Q: The target is the phage integrase SAM-like domain and Arm DNA-binding domain-containing protein from Alistipes.

Target sequence: MDAGVNILCYKSKTLANGAHPLMIRVCKDGKKKYVSLGVSVLPQFWDFTKNQPKKNCPNKAYIEKIIADKSSEFAERIIELKAEKKEFTATTQTERLTESTRARRTVGEVFQSQIENLKQTGRTGYALSHQEVYNSLLKFNGHLNIYFSEIDTVWLKPYETWLRGQGFSENTIGRRFRTLRAVYNVA

Starting binder: SNEEMFQLLLEATLYWLETGDDTAYDAFMEVLEAQPELYDKFVTNEEITDEEFEAFEAEFLEKLEEQQ

Modelled complex:
């Protein structure tokens, strides 16, 4: 058991409102490192014995979801790390850091940024065309909190089929795909 | 963004777990702790702008390179 992983309310950091950050604590070879979960909680709403929010904790369900999601991601990355053990060098660390910090804006964020840019530069017609594609993608998928890496041929086939089912002409469908590609290339 | 900050810290932590080398983790925390407002945003999931993140990333990578 060379590495222990726990969730805790980090009392060594106190925010102005009295809350403490929730952290993943990782222990290895007598050292402890902390990874923020991106949520903080007032100590009166945290059960320090069970390491979980109390029943009366505001936003309890949201906090529990964040804990679960981030913990699962951390566990998955540890599994990936063990599978890639022989390639973990200083060179690969720099590559992983750069890849992990590459701008990871969602599809929704990139579209909104492009639409605003087009409006501010007087390209109102293009802004409307981009808005049409944004609205279409949103209606099809339900949300745009996804990344362009997830938009591949497998994702695009059902979207195209859905557009045809909505009664759009081939010219309209073609124009929308050209706009989507333009936004993809900017991303 | 908060996610980009999390991914940086995650990678630095995973590198330490595999190799025992905590240089990247320490650089991350040193730069972050020197910026209390950004630190508070990071631990509360408040919005971190692209400009804020890019400035942080530049300082982090520069500090990491100094230690190599």
């Amino acid at each position: 058991m060379d590495a222990g992983v726990n969730i805790l309310c980090y009392k060594s950091k106190t925010l102005a409102n009295g809350a403490h950050p929730l952290m993943i604590r990782v222990c290895k070879d007598g050292k402890k490192k902390y990874v923020s979960l991106g949520v903080s909680v007032l100590p009166q709403f945290w059960d320090f014995t069970k390491n979980q929010p109390k029943k009366n904790c505001p936003n309890k369900a949201y906090i529990e979801k964040i804990i679960a999601d981030k913990s699962s991601e951390f566990a998955e990355r540890i599994i990936e790390l063990k599978a890639e053990k022989k390639e973990f060098t200083a060179t690969t660390q720099t590559e992983r850091l750069t890849e992990s910090t590459r701008a990871r804006r969602t599809v929704g964020e990139v579209f909104q940024s492009q639409i605003e840019n087009l409006k501010q530069t007087g390209r109102t017609g293009y802004a409307l065309s981009h808005q049409e594609v944004y609205n279409s993608l949103l209606k099809f998928n339900g949300h745009l909190n996804i990344y362009f890496s997830e938009i591949d041929t497998v994702w695009l086939k059902p979207y195209e089929t859905w557009l045809r089912g909505q009664g759009f002409s081939e010219n309209t469908i073609g124009r929308r795909f050209r706009t989507l590609r333009a936004v993809y290339n900017v991303a | 963004s908060n996610e980009e900050m999390f991914q940086l810290l995650l990678e630095a932590t995973l590198y330490w777990l595999e190799t025992g080398d905590d240089t990247a983790y320490d650089a991350f925390m040193e730069v972050l702790e020197a910026q209390p407002e950004l630190y508070d945003k990071f631990v509360t999931n408040e919005e971190i702008t692209d400009e804020e993140f890019e400035a942080f990333e530049a300082e982090f990578l520069e500090k990491l390179e100094e230690q190599q």

A: Every structure and binding outcome here comes from computation rather than measurement.

Q: What does L14Y/Y39G, in helices 1 and 3, do to the starting binder?

A: It is computed to be unfavorable. Binder Leu14 rests against target Arg77, Ile78 and Leu81; the larger tyrosine leaves Arg77 and reaches Lys82 and Phe88. Glycine at 39 gives up packing against target Lys13 and may loosen its helix. Either replacement could be responsible.

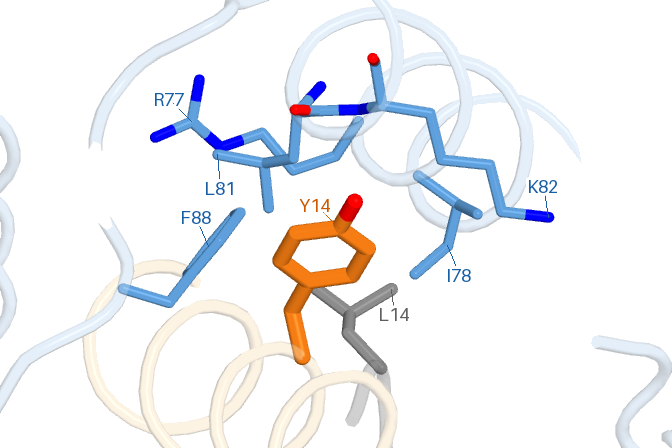
L14Y is shown near target Arg77, Ile78, Leu81, Lys82 and Phe88, with the old side chain gray, the new one orange and target residues blue. The close-ups each come from a single predicted structure, whose polar contacts are dashed; the description keeps to bonds found in a majority of the models.

Q: How about D22S/Y25L, in a loop and helix 2?

A: This pair is computed to be strongly unfavorable. Binder Asp22 forms salt bridges with target Lys31 and Lys33, which neutral serine cannot replace. Leucine at 25 lacks the tyrosine hydroxyl and loses the hydrogen bond to the backbone of target Tyr34. The binder shifts, plausibly for want of these polar anchors.

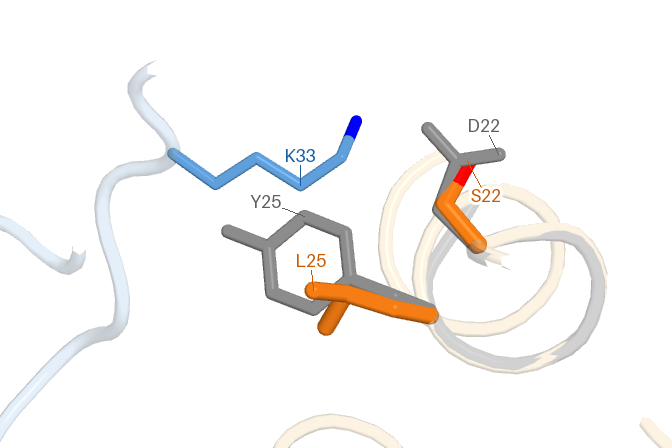
Y25L and D22S appear beside target Lys33, with the old binder overlaid on the new pose.

Q: And Y15E/D40W, in helices 1 and 3?

A: The variant is computed to be unfavorable. Binder Tyr15 lies against target Phe88, Thr89 and Gln93, whereas glutamate finds no lasting partner. Tryptophan at 40 touches target Leu15 and Asn17 but forfeits the aspartate's salt bridge to Lys13.

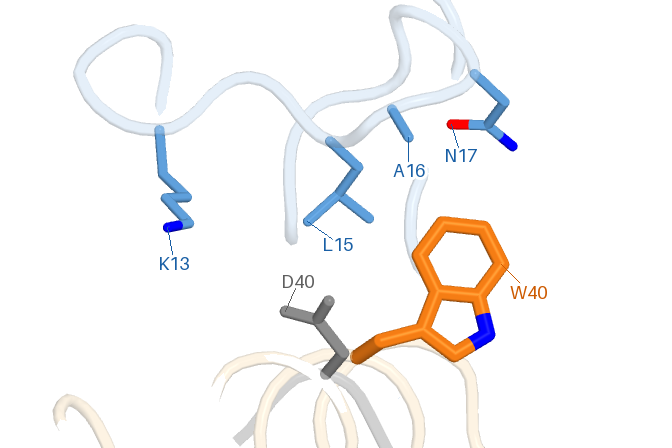
D40W is drawn with target Lys13, Leu15 and Asn17.

Q: What comes of Y25F/F42Q/E57N, across helices 2, 3 and 4?

A: Together they are computed to be strongly unfavorable. Phenylalanine at 25 keeps the ring but loses the hydrogen bond to target Tyr34. Binder Gln42 only grazes target Ser36, where Phe42 sits snugly, and binder Asn57 drops the hydrogen bond to target Thr101. The binder also moves, and the cost cannot be assigned to one replacement.

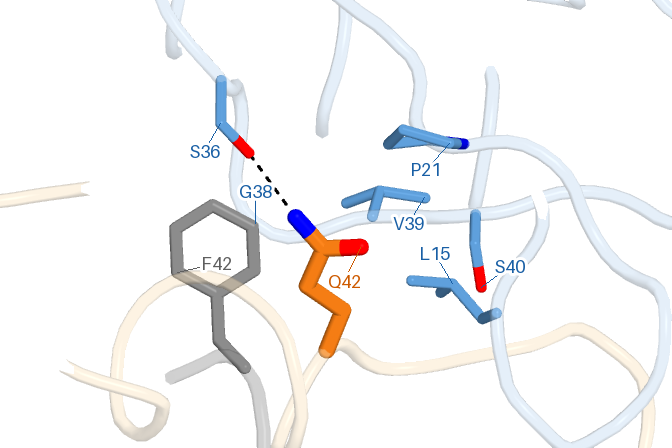
F42Q is shown near target Ser36, Gly38 and Ser40, with the old binder overlaid on the new pose.

Q: What about L10M/Y15L/Y25Q, in helices 1 and 2?

A: This is computed to be favorable and becomes the running best, carrying all three replacements forward. Flexible Met10 on the binder keeps target Phe74 and Arg77 and adds Glu73. As the pose shifts, binder position 15 trades the target's Phe88 patch for Lys119 and Thr124. Binder Gln25 preserves the hydrogen bond to the target's Tyr34 backbone, suggesting that a ring is dispensable there, though no replacement can be credited alone.

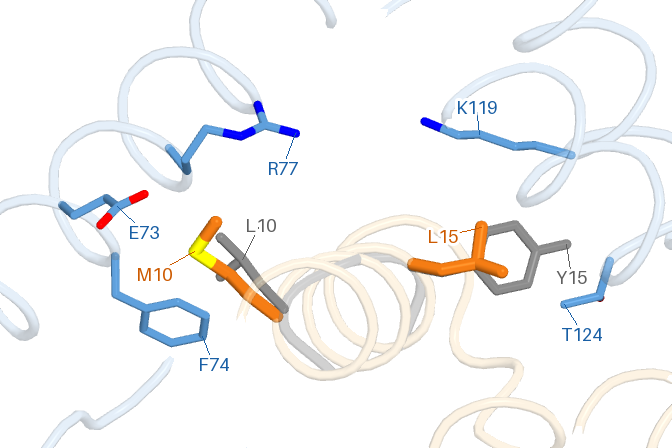
L10M and Y15L appear with target Glu73, Phe74, Arg77, Lys119 and Thr124, the old binder overlaid on the new pose.

Q: From that running best, how does E11Y/W16E/E54I fare, in helices 1 and 4?

A: It is computed to be highly unfavorable. Binder Trp16 spreads over target Val26, Cys27, Lys28, Lys31 and Lys33, while glutamate reaches only Lys33. Those lysines may suit a broad ring against their hydrocarbon stems better than an opposite charge. Binder Tyr11 also loses the salt bridge to target Arg77, Ile54 loses the hydrogen bond to target Ser169, and the pose changes.

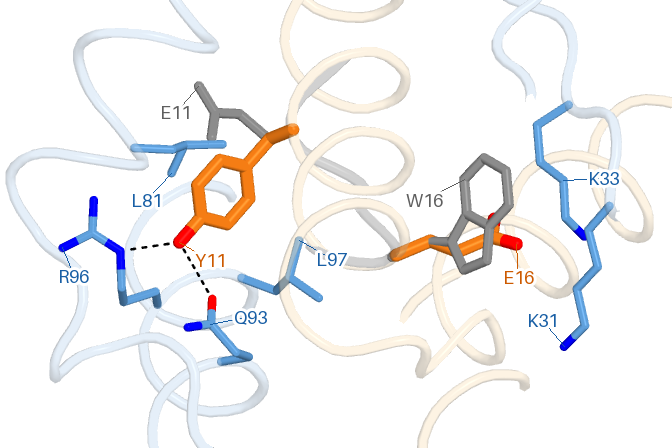
W16E and E11Y are shown with target Lys31, Lys33, Arg96 and Leu97, the old binder overlaid on the new pose.

Q: And M10R/T13D/D21S, in helix 1 and the following loop?

A: That combination is computed to be strongly unfavorable, and the binder cannot be placed reliably. In the running best, Met10 and Thr13 both lean on target Phe74, and Asp21 hydrogen-bonds to target Thr124. Burying charges beside the phenylalanine is a plausible problem, but there are no dependable new contacts to confirm it.

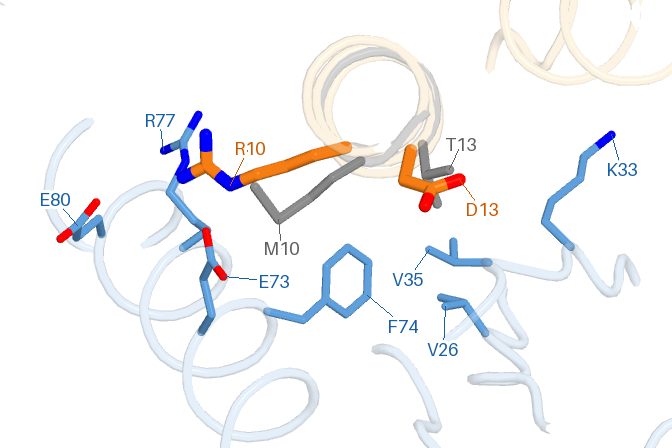
M10R and T13D are laid onto the earlier design's pose, near target Val35, Glu73, Phe74 and Arg77.

Q: What does E3D/A12S do in helix 1?

A: It is computed to be about neutral, so the running best stays. Binder Asp3, like glutamate, pairs with target Lys70 while sitting near the like-charged Glu73. Binder Ala12 only brushes target Leu128, so serine has little contact to lose.

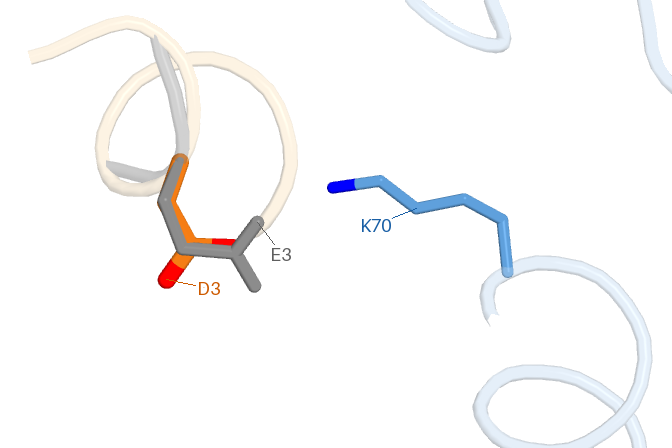
E3D appears beside target Lys70, with the old binder overlaid on the new pose.

Q: How about F6Y/E11W/W16S in the same helix?

A: These are computed to be very unfavorable. Binder Tyr6 retains target Val35 and Lys70, but Trp11 exchanges the salt bridge with target Arg77 for packing against Arg96 and Leu97. The binder shifts, and its small Ser16 scarcely reaches target Lys33. Its Glu11 and Trp16 are again removed together, so their shares remain unresolved.

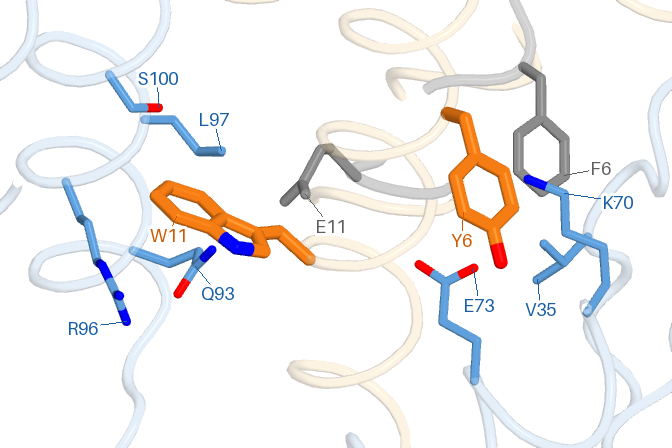
F6Y and E11W are drawn with target Val35, Lys70, Glu73, Arg96 and Leu97.

Q: And L9N/E57R, in helices 1 and 4?

A: The pair is computed to be favorable, and both replacements enter the running best. Binder Asn9 keeps leucine's contact with target Val35 and adds hydrogen bonds to the backbone of Tyr34 and Ser36; an amide plausibly suits that strand's available backbone groups. Binder Arg57 lies against target Arg175, turning a salt bridge into a like-charge pairing, but binder Glu54 picks up a bridge to Arg175, which may compensate.

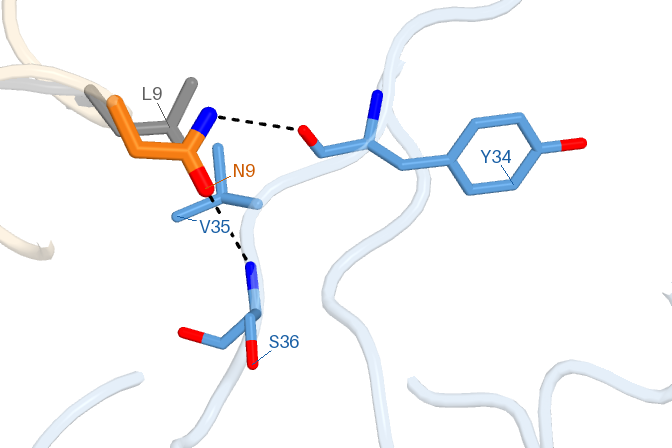
L9N is shown alongside target Tyr34, Val35 and Ser36.

Q: What follows from L17A/Q25R/N45E, in helices 1 and 2 and a loop?

A: The result is computed to be unfavorable. Alanine at 17 loses leucine's packing against target Val26, Lys28 and Ile78, perhaps leaving that patch underfilled. Binder Arg25 keeps the bond to target Tyr34, and Glu45 trades a backbone bond with target Gly38 for contacts with Val39 and Tyr62. The binder moves, and its Asn9 lets go of target Tyr34.

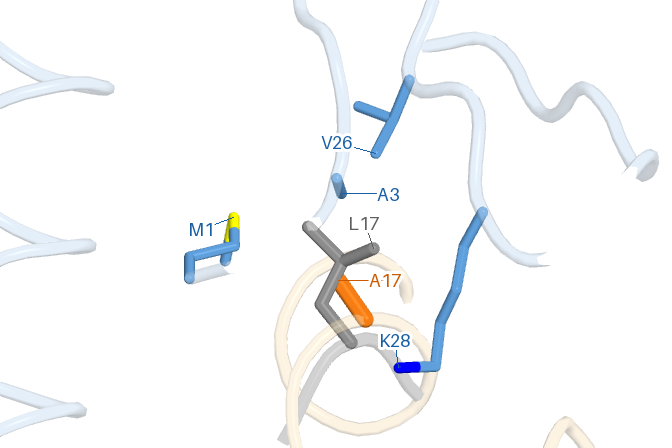
L17A appears with target Met1, Val26 and Lys28, the old binder overlaid on the new pose.

Q: What about L15F/L64F, in helices 1 and 4?

A: It is computed to make little difference and is not kept. Binder position 15 moves from target Lys119 and Leu128 to Gln93, and position 64 from target Thr124 to Leu97. The new packing may simply offset the old.

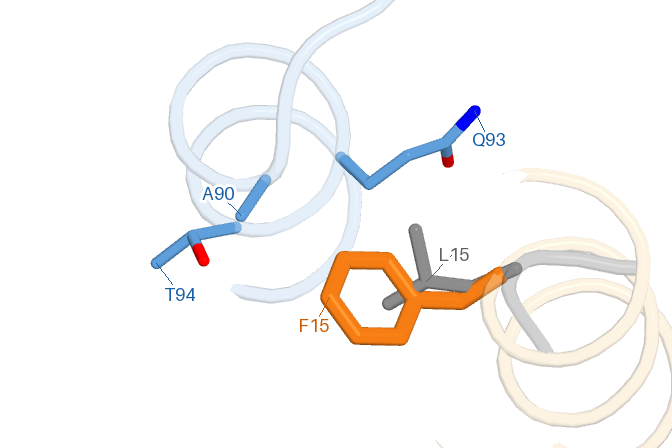
L15F is shown near target Ala90, Gln93 and Thr94, with the old binder overlaid on the new pose.

Q: And E11H/E54A/L61V, in those same helices?

A: This variant is computed to be unfavorable. Binder His11 touches target Leu97 but loses glutamate's salt bridge to Arg77 and hydrogen bond to Asn135. Alanine at 54 abandons target Asn171 and Arg175, while position 61 is marginal either way. The pose shifts, and losing acidic partners for the target's arginines is a likely cost.

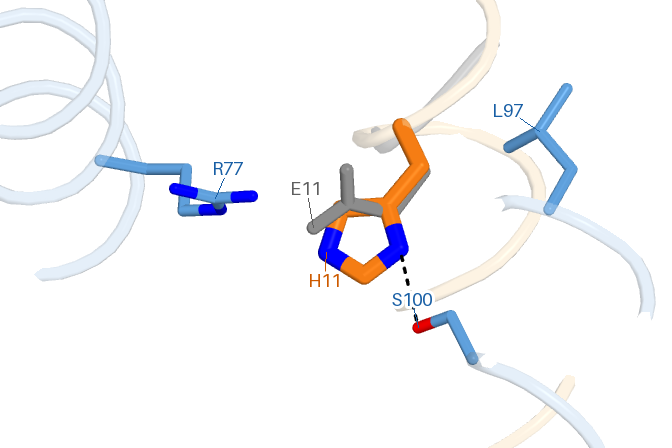
E11H is drawn with target Arg77 and Leu97, the old binder overlaid on the new pose.

Q: How does L17K/F42W/F60I fare, in helices 1, 3 and 4?

A: It is computed to be roughly neutral, leaving the running best unchanged. Binder Lys17 still touches target Val26 and hydrogen-bonds to the Cys27 backbone, so its long stem may partly stand in for leucine. Binder Trp42 keeps target Ser36, while Ile60 loses touch with target Leu128.

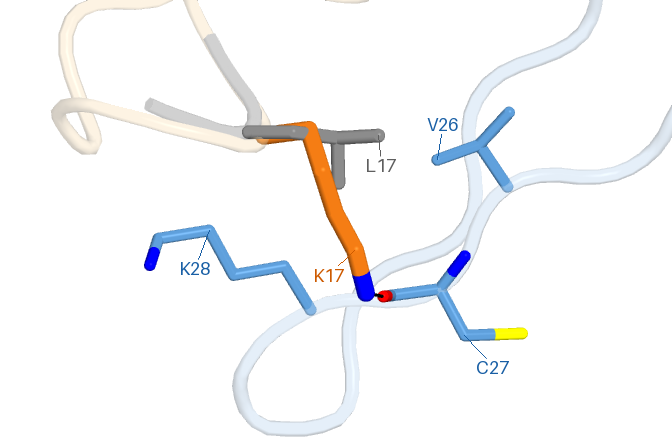
L17K appears beside target Val26, Cys27 and Lys28, with the old binder overlaid on the new pose.

Q: What does N9Q/Q25R/Q68N do, in helices 1 and 2 and at the C-terminus?

A: It is computed to be strongly unfavorable. Binder Gln9, longer than asparagine, keeps the backbone bond to target Ser36 but loses the one to Tyr34. Binder Arg25 retains glutamine's contacts but brings positive charge beside target Lys33, and Asn68 loses the bond to target Thr124. Binder Phe6 and Thr13 also slip off target Val35 and Val26, respectively. Any of these may contribute.

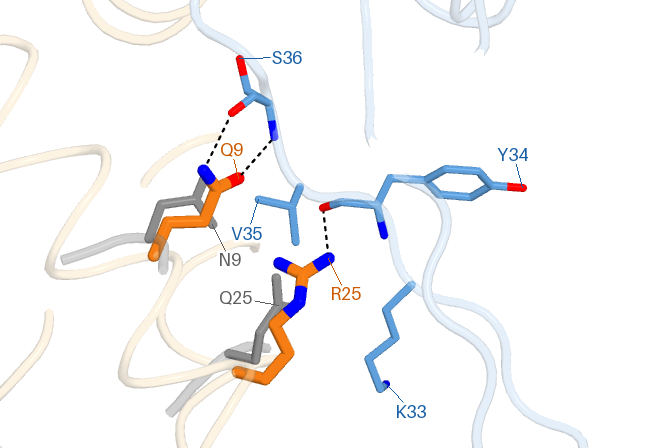
N9Q and Q25R are shown with target Lys33, Tyr34, Val35 and Ser36.

Q: Which design is best overall?

A: The starting binder with L9N/L10M/Y15L/Y25Q/E57R. It is computed to be favorable relative to the start, with a confidently predicted interface.

Final sequence: SNEEMFQLNMEATLLWLETGDDTAQDAFMEVLEAQPELYDKFVTNEEITDEEFEAFRAEFLEKLEEQQ

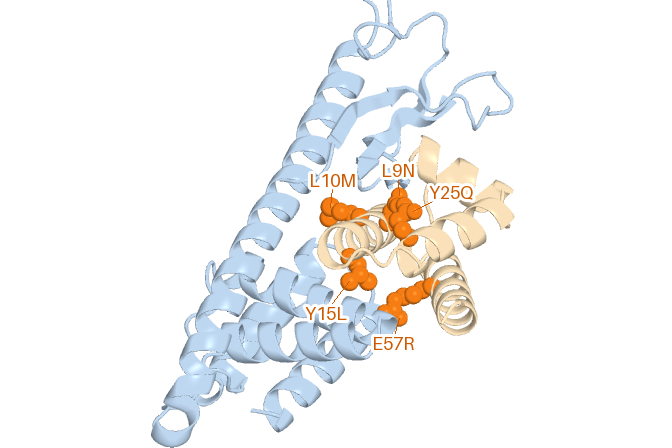
The whole final complex is shown with the target pale blue, the binder pale orange and side chains that differ from the start as orange spheres.

Q: What does this target want from a binder?

A: The predictions favor a largely hydrophobic face on helix 1, with Phe6, Met10, Thr13 and Leu14 against the target surface around Val35, Phe74 and Arg77. On the target strands around Val26 and Lys28, they favor a broad ring at binder position 16 and a long side chain at 17. Neutral amides, binder Asn9 and Gln25, suit the target backbone around Tyr34, while binder Val43 and Asn45 pair backbone to backbone with target Gly38 through Ser40.

Around that core, the favored design offers acids to the target's bases: binder position 3 to Lys70, 11 to Arg77, 22 and 26 to Lys33, 40 to Lys13, and 54 to Arg175. Binder positions 15, 60 and 64 appear to tolerate some hydrophobic exchange.

Because the replacements come in groups, each preference is an inference. With that caution, the predictions argue against charges at 10 and 13, small side chains at 16 or 17, lengthening Asn9, a nonpolar or positive residue at 25, and removing the acids at 11, 22, 40 or 54.